# Minibinder substitutions against a Rieske protein

The target is a Rieske (2Fe-2S) protein from Actinomycetota, possibly a single domain of it.

Target sequence: MRATQREARLPLSQAPDEGVVRHVEVGGRRVGLYRVDGELHALADRCPHRGAPLCSGRIATPVEVRAGSLELGTRASIVRCPWHKWEFEIASGRCLVDPKLRARTYAVRVDGDEIVVSLDH

Starting minibinder, 87 residues: GKFSEEELKKLRKVGFDLLGRFYTREYKNEYRFKSEKEYDREFEIGLKELIRLLNRKAEEFIKTGKPADEIAEEAVKEFVRERKRNQ

Here is the predicted structure of the unmutated complex.
Amino acid sequence: MRATQREARLPLSQAPDEGVVRHVEVGGRRVGLYRVDGELHALADRCPHRGAPLCSGRIATPVEVRAGSLELGTRASIVRCPWHKWEFEIASGRCLVDPKLRARTYAVRVDGDEIVVSLDH
Amino acid sequence: GKFSEEELKKLRKVGFDLLGRFYTREYKNEYRFKSEKEYDREFEIGLKELIRLLNRKAEEFIKTGKPADEIAEEAVKEFVRERKRNQ
């Protein structure tokens, strides 16, 4: 992995599979790299609720609101904070428990055979 | 009638807030697990049961007009009592 103050680069062959987090550092910040529905996403390792290490949390299916009921979803699209089990959508950082909270996301792109995670976006 | 999307979101929010307290502060003693994997597995089982209980309580109280937060509190109290009986 190559890193600067603004970005880190890692081989595309090291992209995480679905359900697996890859921890990277970008400019001294801890970041979790994820694959959801085939797309790469990056979350800061800080839960906006109380500052927990969010990317140490379990990747799981959300509790969804469906017509008339609460149901478990079918896709592992959230990370569940290790402290209070609050659920954050990996693609957007949106908290499903409290819509006023959002985990910080970072831009992820593929450049040739490398993954680029950038603090700037 | 049925609970609205907004009422179900409230039910979910209050349920998760209370469940988080259950696992971290007030009720963690019932889940003195030796490993993170054991803890995560029991949480997933408990979450499925809590979801069923929340949905059933919502159906039972639709005609009474009870607010979603009261229904969630009742459901979590029942959930906690059941877990304590089974430890």

The site combines a largely hydrophobic strand surface (target V63, V65, L70, L72), basic residues (R58, R80, K85), an aromatic stretch (W83, H84, W86) and a loop bearing L96 and V97. The binder faces it with helices 1 and 2.

All structures and binding effects here come from computational prediction, not measurement. Each candidate is built on the baseline, the best design so far, and compared with it. Substitutions are always in the binder.

## L8I, L11V, N55S

This variant's predicted affinity falls sharply. In the baseline, L8 lies against target V65, G68, S69 and L70, L11 grazes L70, and N55 hydrogen-bonds to the L70 backbone. The candidate has no reliable pose, so disruption around L70 is only an inference.

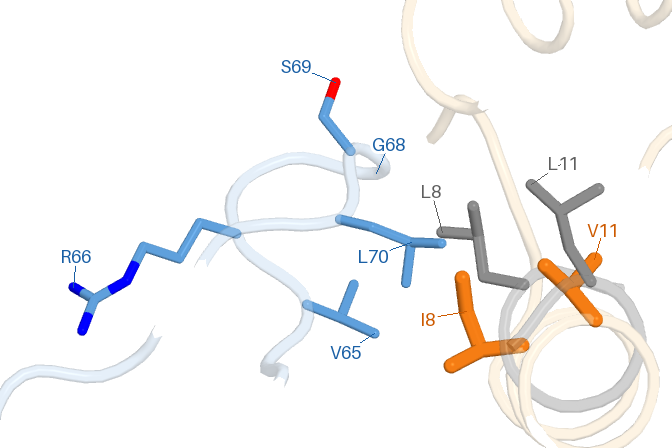
L8I and L11V near target V65, G68, S69 and L70, with old side chains gray, new ones orange and target residues blue. These views use one predicted model apiece and draw its polar contacts as dashes; some don't hold up in repeat predictions, and the text doesn't count them.

## K28Y, F43Y

This pair is modelled as affinity-reducing. Y43 rests on target R80 and K85 as F43 did, and position 28 makes no lasting contact either way. Binder D40 loses its salt bridge to target K85, which may account for the decline.

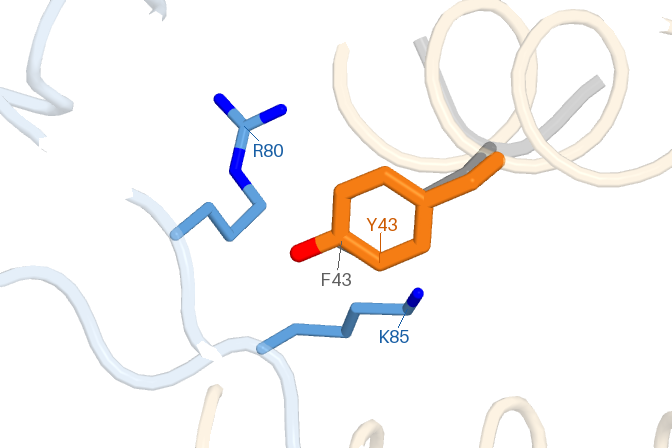
F43Y beside target R80 and K85.

## I51V, N55H

These substitutions leave a weaker predicted binder. Baseline I51 spans target V63, L70 and L72. Valine shortens it, while histidine replaces the amide of N55 with a ring. The placement becomes uncertain, and neither change can be singled out.

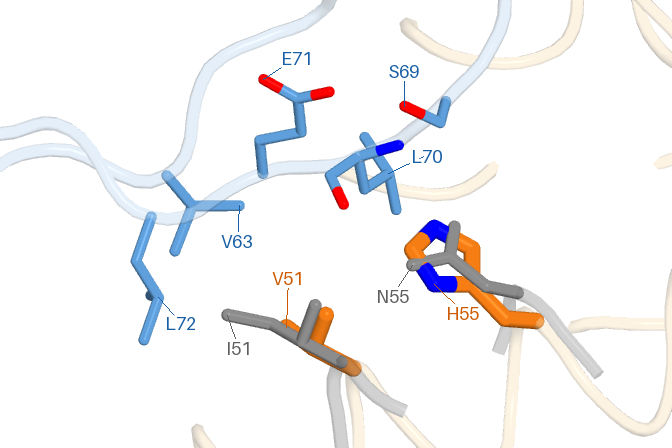
I51V and N55H near target V63, S69, L70 and L72.

## K9P, N55F

Expected affinity drops steeply. K9 only brushes target V65, but proline could distort helix 1, and phenylalanine cannot make N55's side-chain hydrogen bond to target L70. No dependable pose emerges to distinguish these explanations.

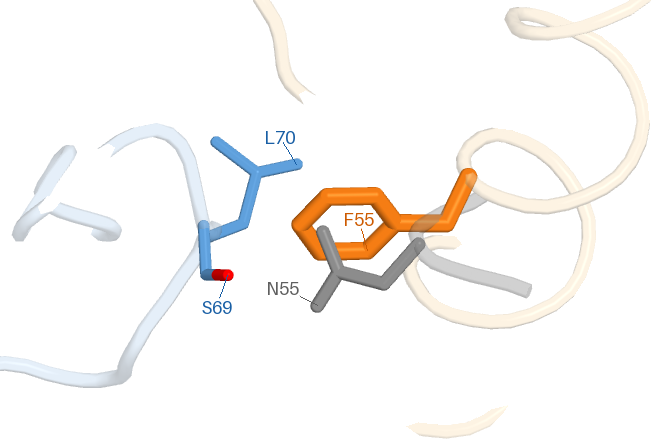
N55F beside target S69 and L70.

## L11W, R12A, F16M

This set is about affinity-neutral in the model, and the baseline stays. A12 still touches target V63 and L70 but gives up arginine's backbone hydrogen bonds to V63 and L96. M16 keeps only target E87, losing V63 and V97, and W11 finds no steady partner. New contacts from binder E5 to target V65 and binder E44 to target R58 may compensate.

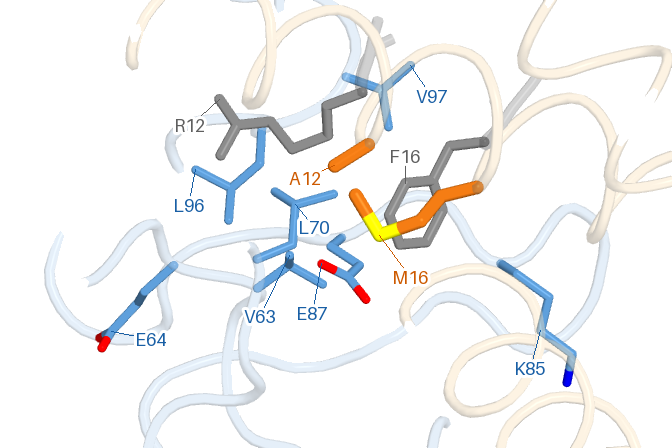
R12A and F16M near target V63, L70, E87, L96 and V97.

## L8D, E44Q

The pair makes for weaker predicted binding. Aspartate puts a charge where leucine covered target V65 and L70, and glutamine removes the charge that paired E44 with target R80. Both are plausible costs, although the candidate's pose is unresolved.

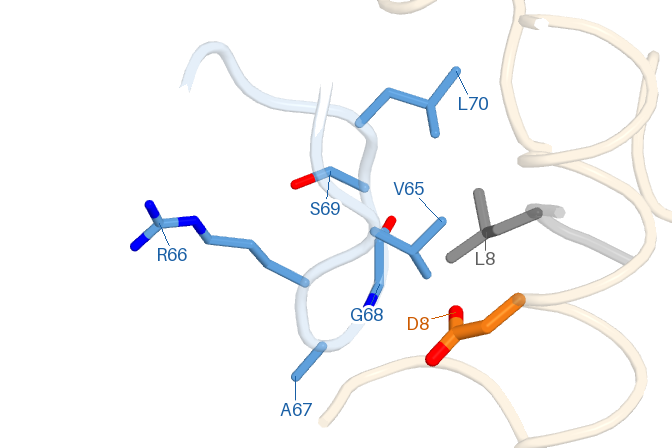
L8D, laid onto the earlier design's pose, near target V65, G68, S69 and L70.

## I51W, L54T

Computed affinity decreases. Both original residues lie on target L70. Tryptophan may crowd that surface and threonine may cover it poorly, but the model offers no trustworthy arrangement to check.

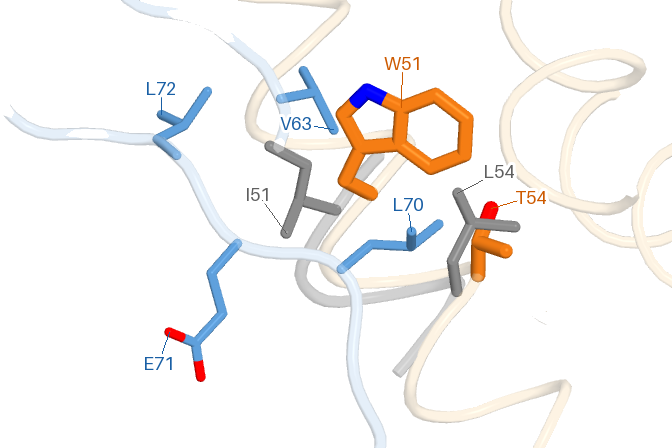
I51W and L54T near target V63, L70 and L72.

## L8S, K13R, L47I, I51L

This combination is predicted to reduce affinity. Serine removes most of L8's hydrophobic bulk, L47I and I51L reshape side chains meeting target V63, and K13R alters the one beside target V97 and D98. With the docking uncertain, the cause remains open.

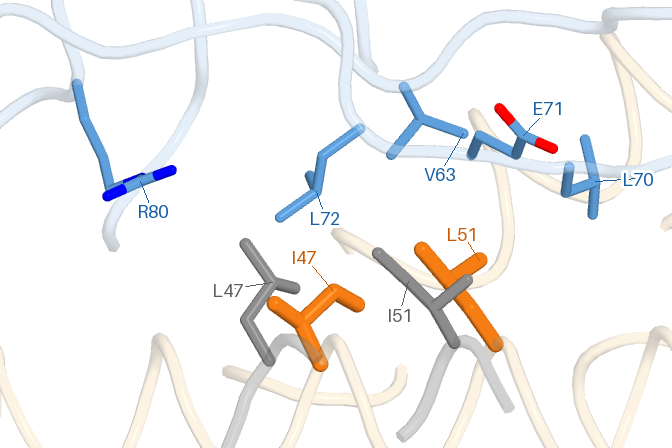
I51L and L47I near target V63, L70 and L72.

## E5R, G20Q, F43Y

These substitutions yield a stronger predicted binder, and all enter the baseline. E5 and G20 hardly reached the target. R5 now lies along target V65 and hydrogen-bonds to its backbone, while Q20 bonds to the H84 backbone and leans on W86. Y43 keeps phenylalanine's partners, target R80 and K85. The added reach at positions 5 and 20 is a likely explanation, though neither is tested alone.

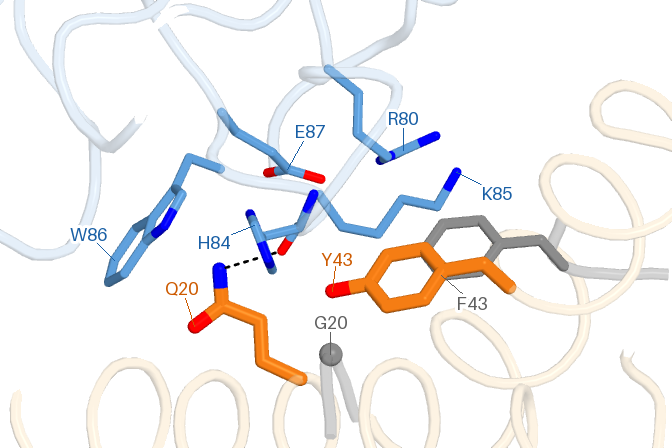
F43Y and G20Q near target R80, H84, K85 and W86.

## L8I, R12F, E36K, K48H

The variant's modelled affinity declines. I8 and H48 keep their predecessors' partners, and K36 gains a hydrogen bond to the target S56 backbone, as does binder Y39 to that of W83. However, F12 cannot retain arginine's bond to target V63, binder E44 loses its salt bridge to target R80, and binder L47 leaves V63. These losses apparently outweigh the gains.

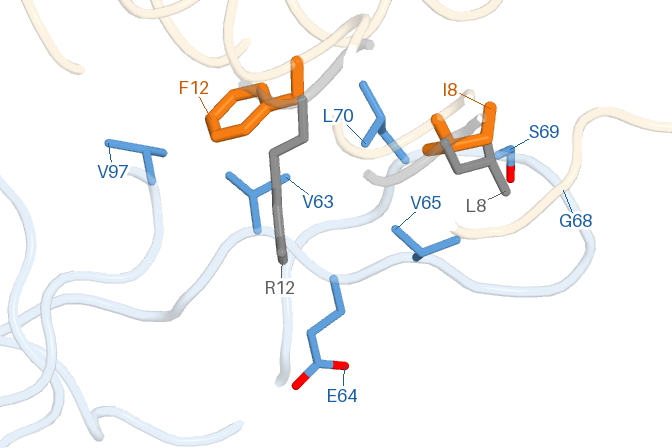
R12F and L8I near target V63, V65, L70 and V97.

## K9R, L54F

This pair is predicted to be strongly affinity-reducing. F54 still meets target L70, while R9 loses lysine's faint touch on V65. Binder K2, R12 and Q20 lose packing against target G68, L70 and W86, respectively. The larger ring may be displacing helix 1.

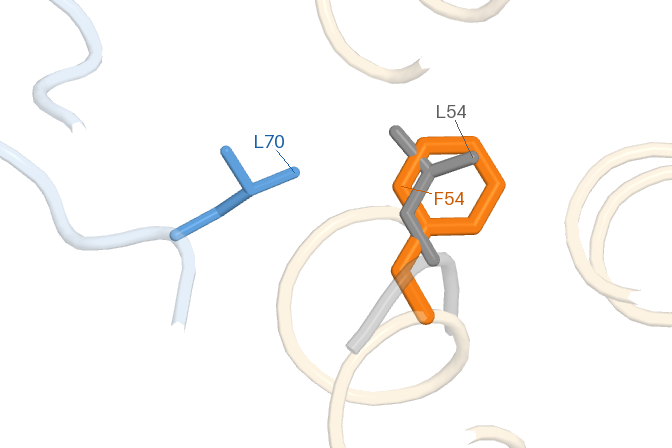
L54F beside target L70.

## L8F, K13R

The result is a weaker binder by prediction. F8 retains leucine's partners, and R13 adds a hydrogen bond to the target V97 backbone and a salt bridge to D98. Binder K9 settles onto target V65 as binder K2 leaves G68. These mostly favorable contacts do not explain the decline.

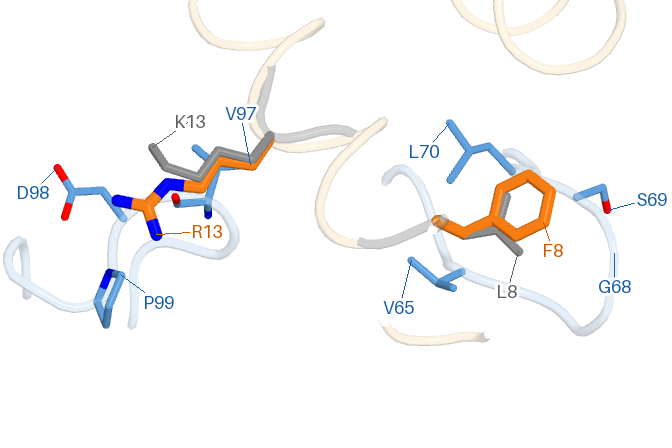
L8F and K13R near target V65, L70, V97 and D98.

## K13N, K28Y

Predicted affinity rises, and both substitutions are carried forward. The lysines only skimmed the target, whereas N13 sits against target V97 and Y28 against W83. Binder Y39 gains a hydrogen bond to the W83 backbone, although binder R12 loses its bond to target V63. Closer packing at both positions may be responsible.

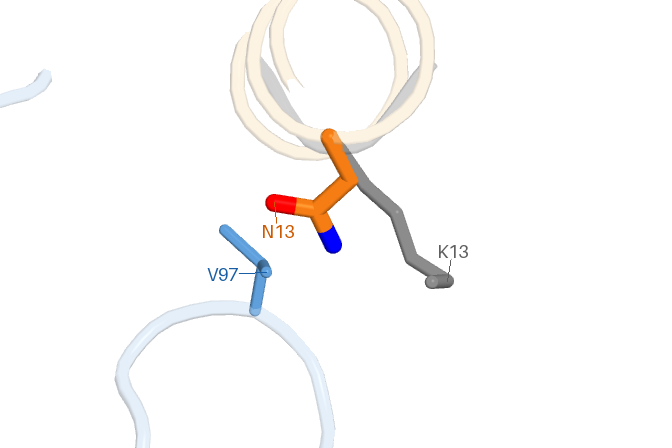
K13N beside target V97.

## L11F, F16I

In the model, this pair reduces affinity greatly. F11 remains marginal at target L70, and I16 keeps V63 and V97. Binder Q20 trades its backbone hydrogen bond from target H84 to K85, and binder Y39 loses its bond to W83, while R12 regains its bond to V63. This suggests a shifted fit but hardly explains so large a loss.

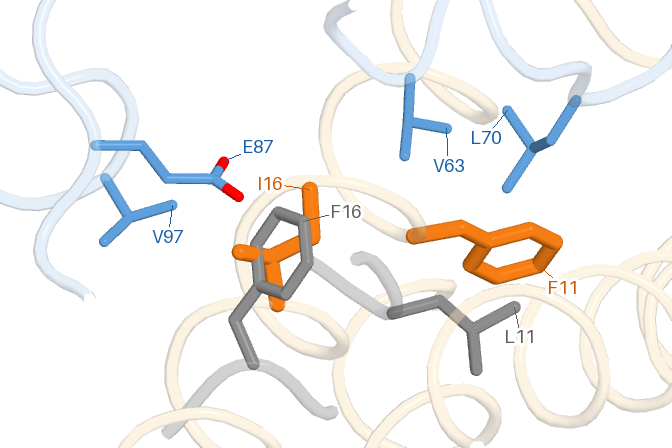
F16I and L11F near target V63, L70 and V97.

## R12K, Y28R

These changes leave a much weaker predicted binder. K12 preserves contact with target V63 and L70, but R28 loses tyrosine's hold on W83. Binder T24 gains contact with target H84. Losing the aromatic pairing is the visible cost, though K12 may contribute.

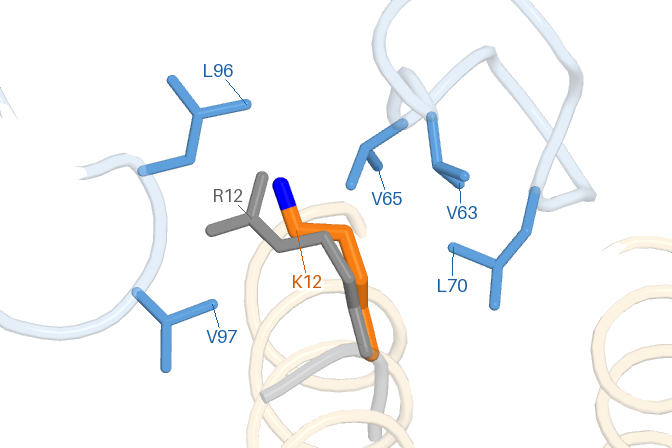
R12K near target V63 and L70.

## Y43W, E44L, N55D

Expected affinity decreases markedly. Leucine cannot replace E44's salt bridges to target R58 and R80, aspartate lacks N55's hydrogen-bond donor, and tryptophan adds bulk by target R80 and K85. No convincing pose forms, so these explanations are tentative.

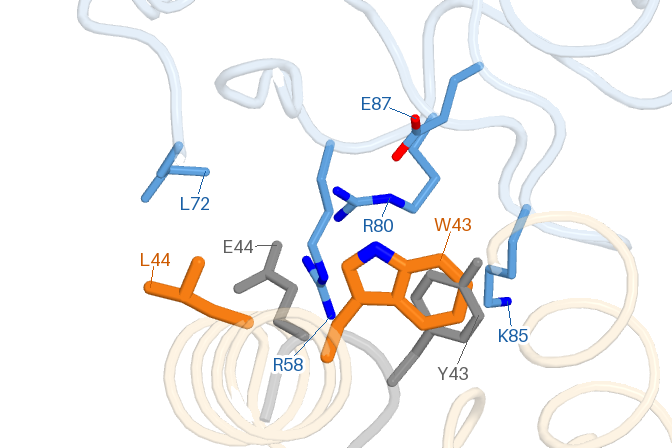
E44L and Y43W near target R58, R80 and K85.

## Q20K, Y28H, I51V

This set is roughly affinity-neutral by prediction and is not adopted. K20 gives up the hydrogen bond to target H84 but lies on K85 and W86. H28 keeps contact with target W83 and bonds to its backbone. V51 no longer reaches target L72, and binder D40 loses its packing on R58. Gains and losses seem to balance.

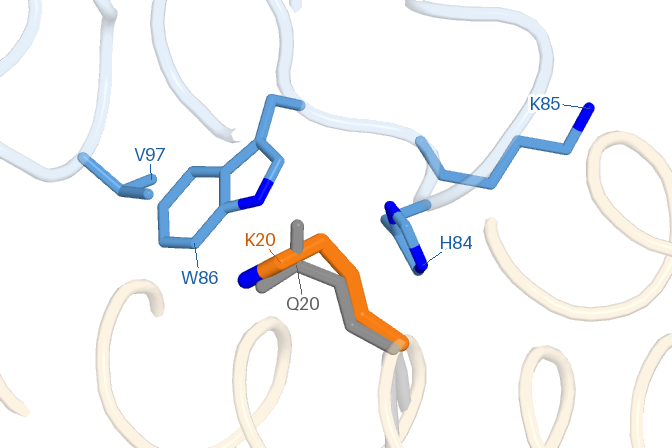
Q20K near target H84, K85 and W86.

## F16L, D17L, D40E, K84R

These substitutions give a stronger predicted binder, and all are kept. L16 preserves contact with target V63 and V97, while L17 reaches W86, where aspartate had no steady contact. The longer E40 forms salt bridges with target R80 as well as K85. Binder position 84, in helix 3, stays off the interface. Binder R12 recovers its bond to target V63, and E44 packs against R58. Added hydrophobic cover and charge pairing plausibly share the credit.

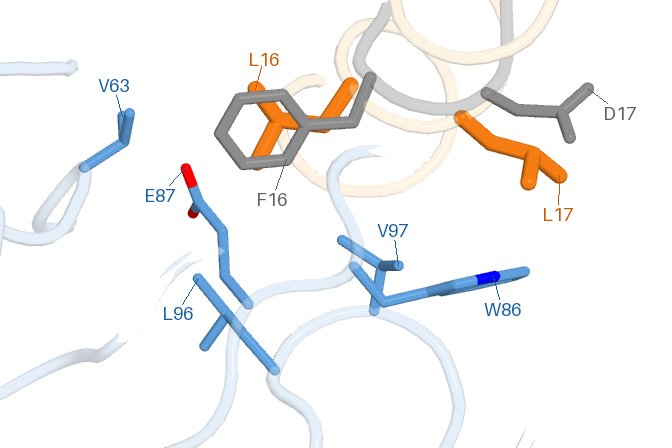
F16L and D17L near target V63, W86 and V97.

## The resulting design

The best design carries E5R, K13N, F16L, D17L, G20Q, K28Y, D40E, F43Y and K84R. Its predicted binding is far better than the starting design's, with a confidently modelled interface.

Final sequence: GKFSREELKKLRNVGLLLLQRFYTREYYNEYRFKSEKEYEREYEIGLKELIRLLNRKAEEFIKTGKPADEIAEEAVKEFVRERRRNQ

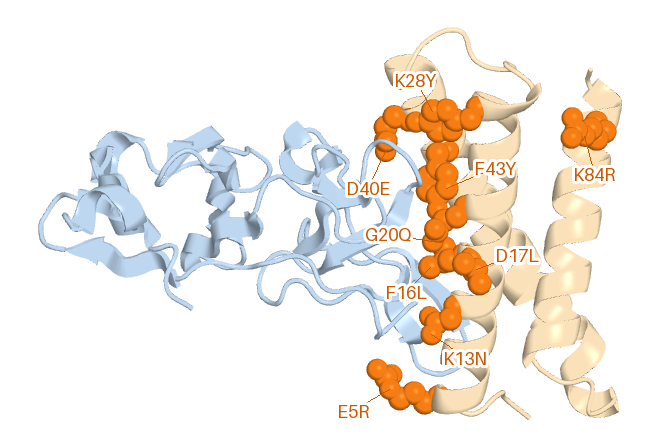
The whole final complex, with the target pale blue, the binder pale orange and side chains that differ from the start as orange spheres.

## What this target wants

On the hydrophobic surface around target V63, V65 and L70, the predictions favor aliphatic side chains: binder L8, L16, L47, I51 and L54. Binder N55 adds a hydrogen bond to the L70 backbone. Every candidate altering position 8, 54 or 55 fares worse, though always with other substitutions present. Positions 12 and 51 have some latitude, since alanine and valine, respectively, appear in neutral candidates.

Against target R58, R80 and K85, the models favor glutamates at binder positions 40 and 44, with an aromatic residue at 43. Along target W83, H84 and W86, they favor leucine at 17, a long polar side chain at 20, and rings at 28 and 39. Binder R5 and R12 bond to the target backbone at V65 and V63, and N13 rests on V97.

The predictions argue against proline in helix 1, polar residues at 8, bulky rings at 51 or 54, and removing the charge at 44. Context matters, however: F43Y and K28Y lower predicted affinity together in the starting design, yet both belong to the best one.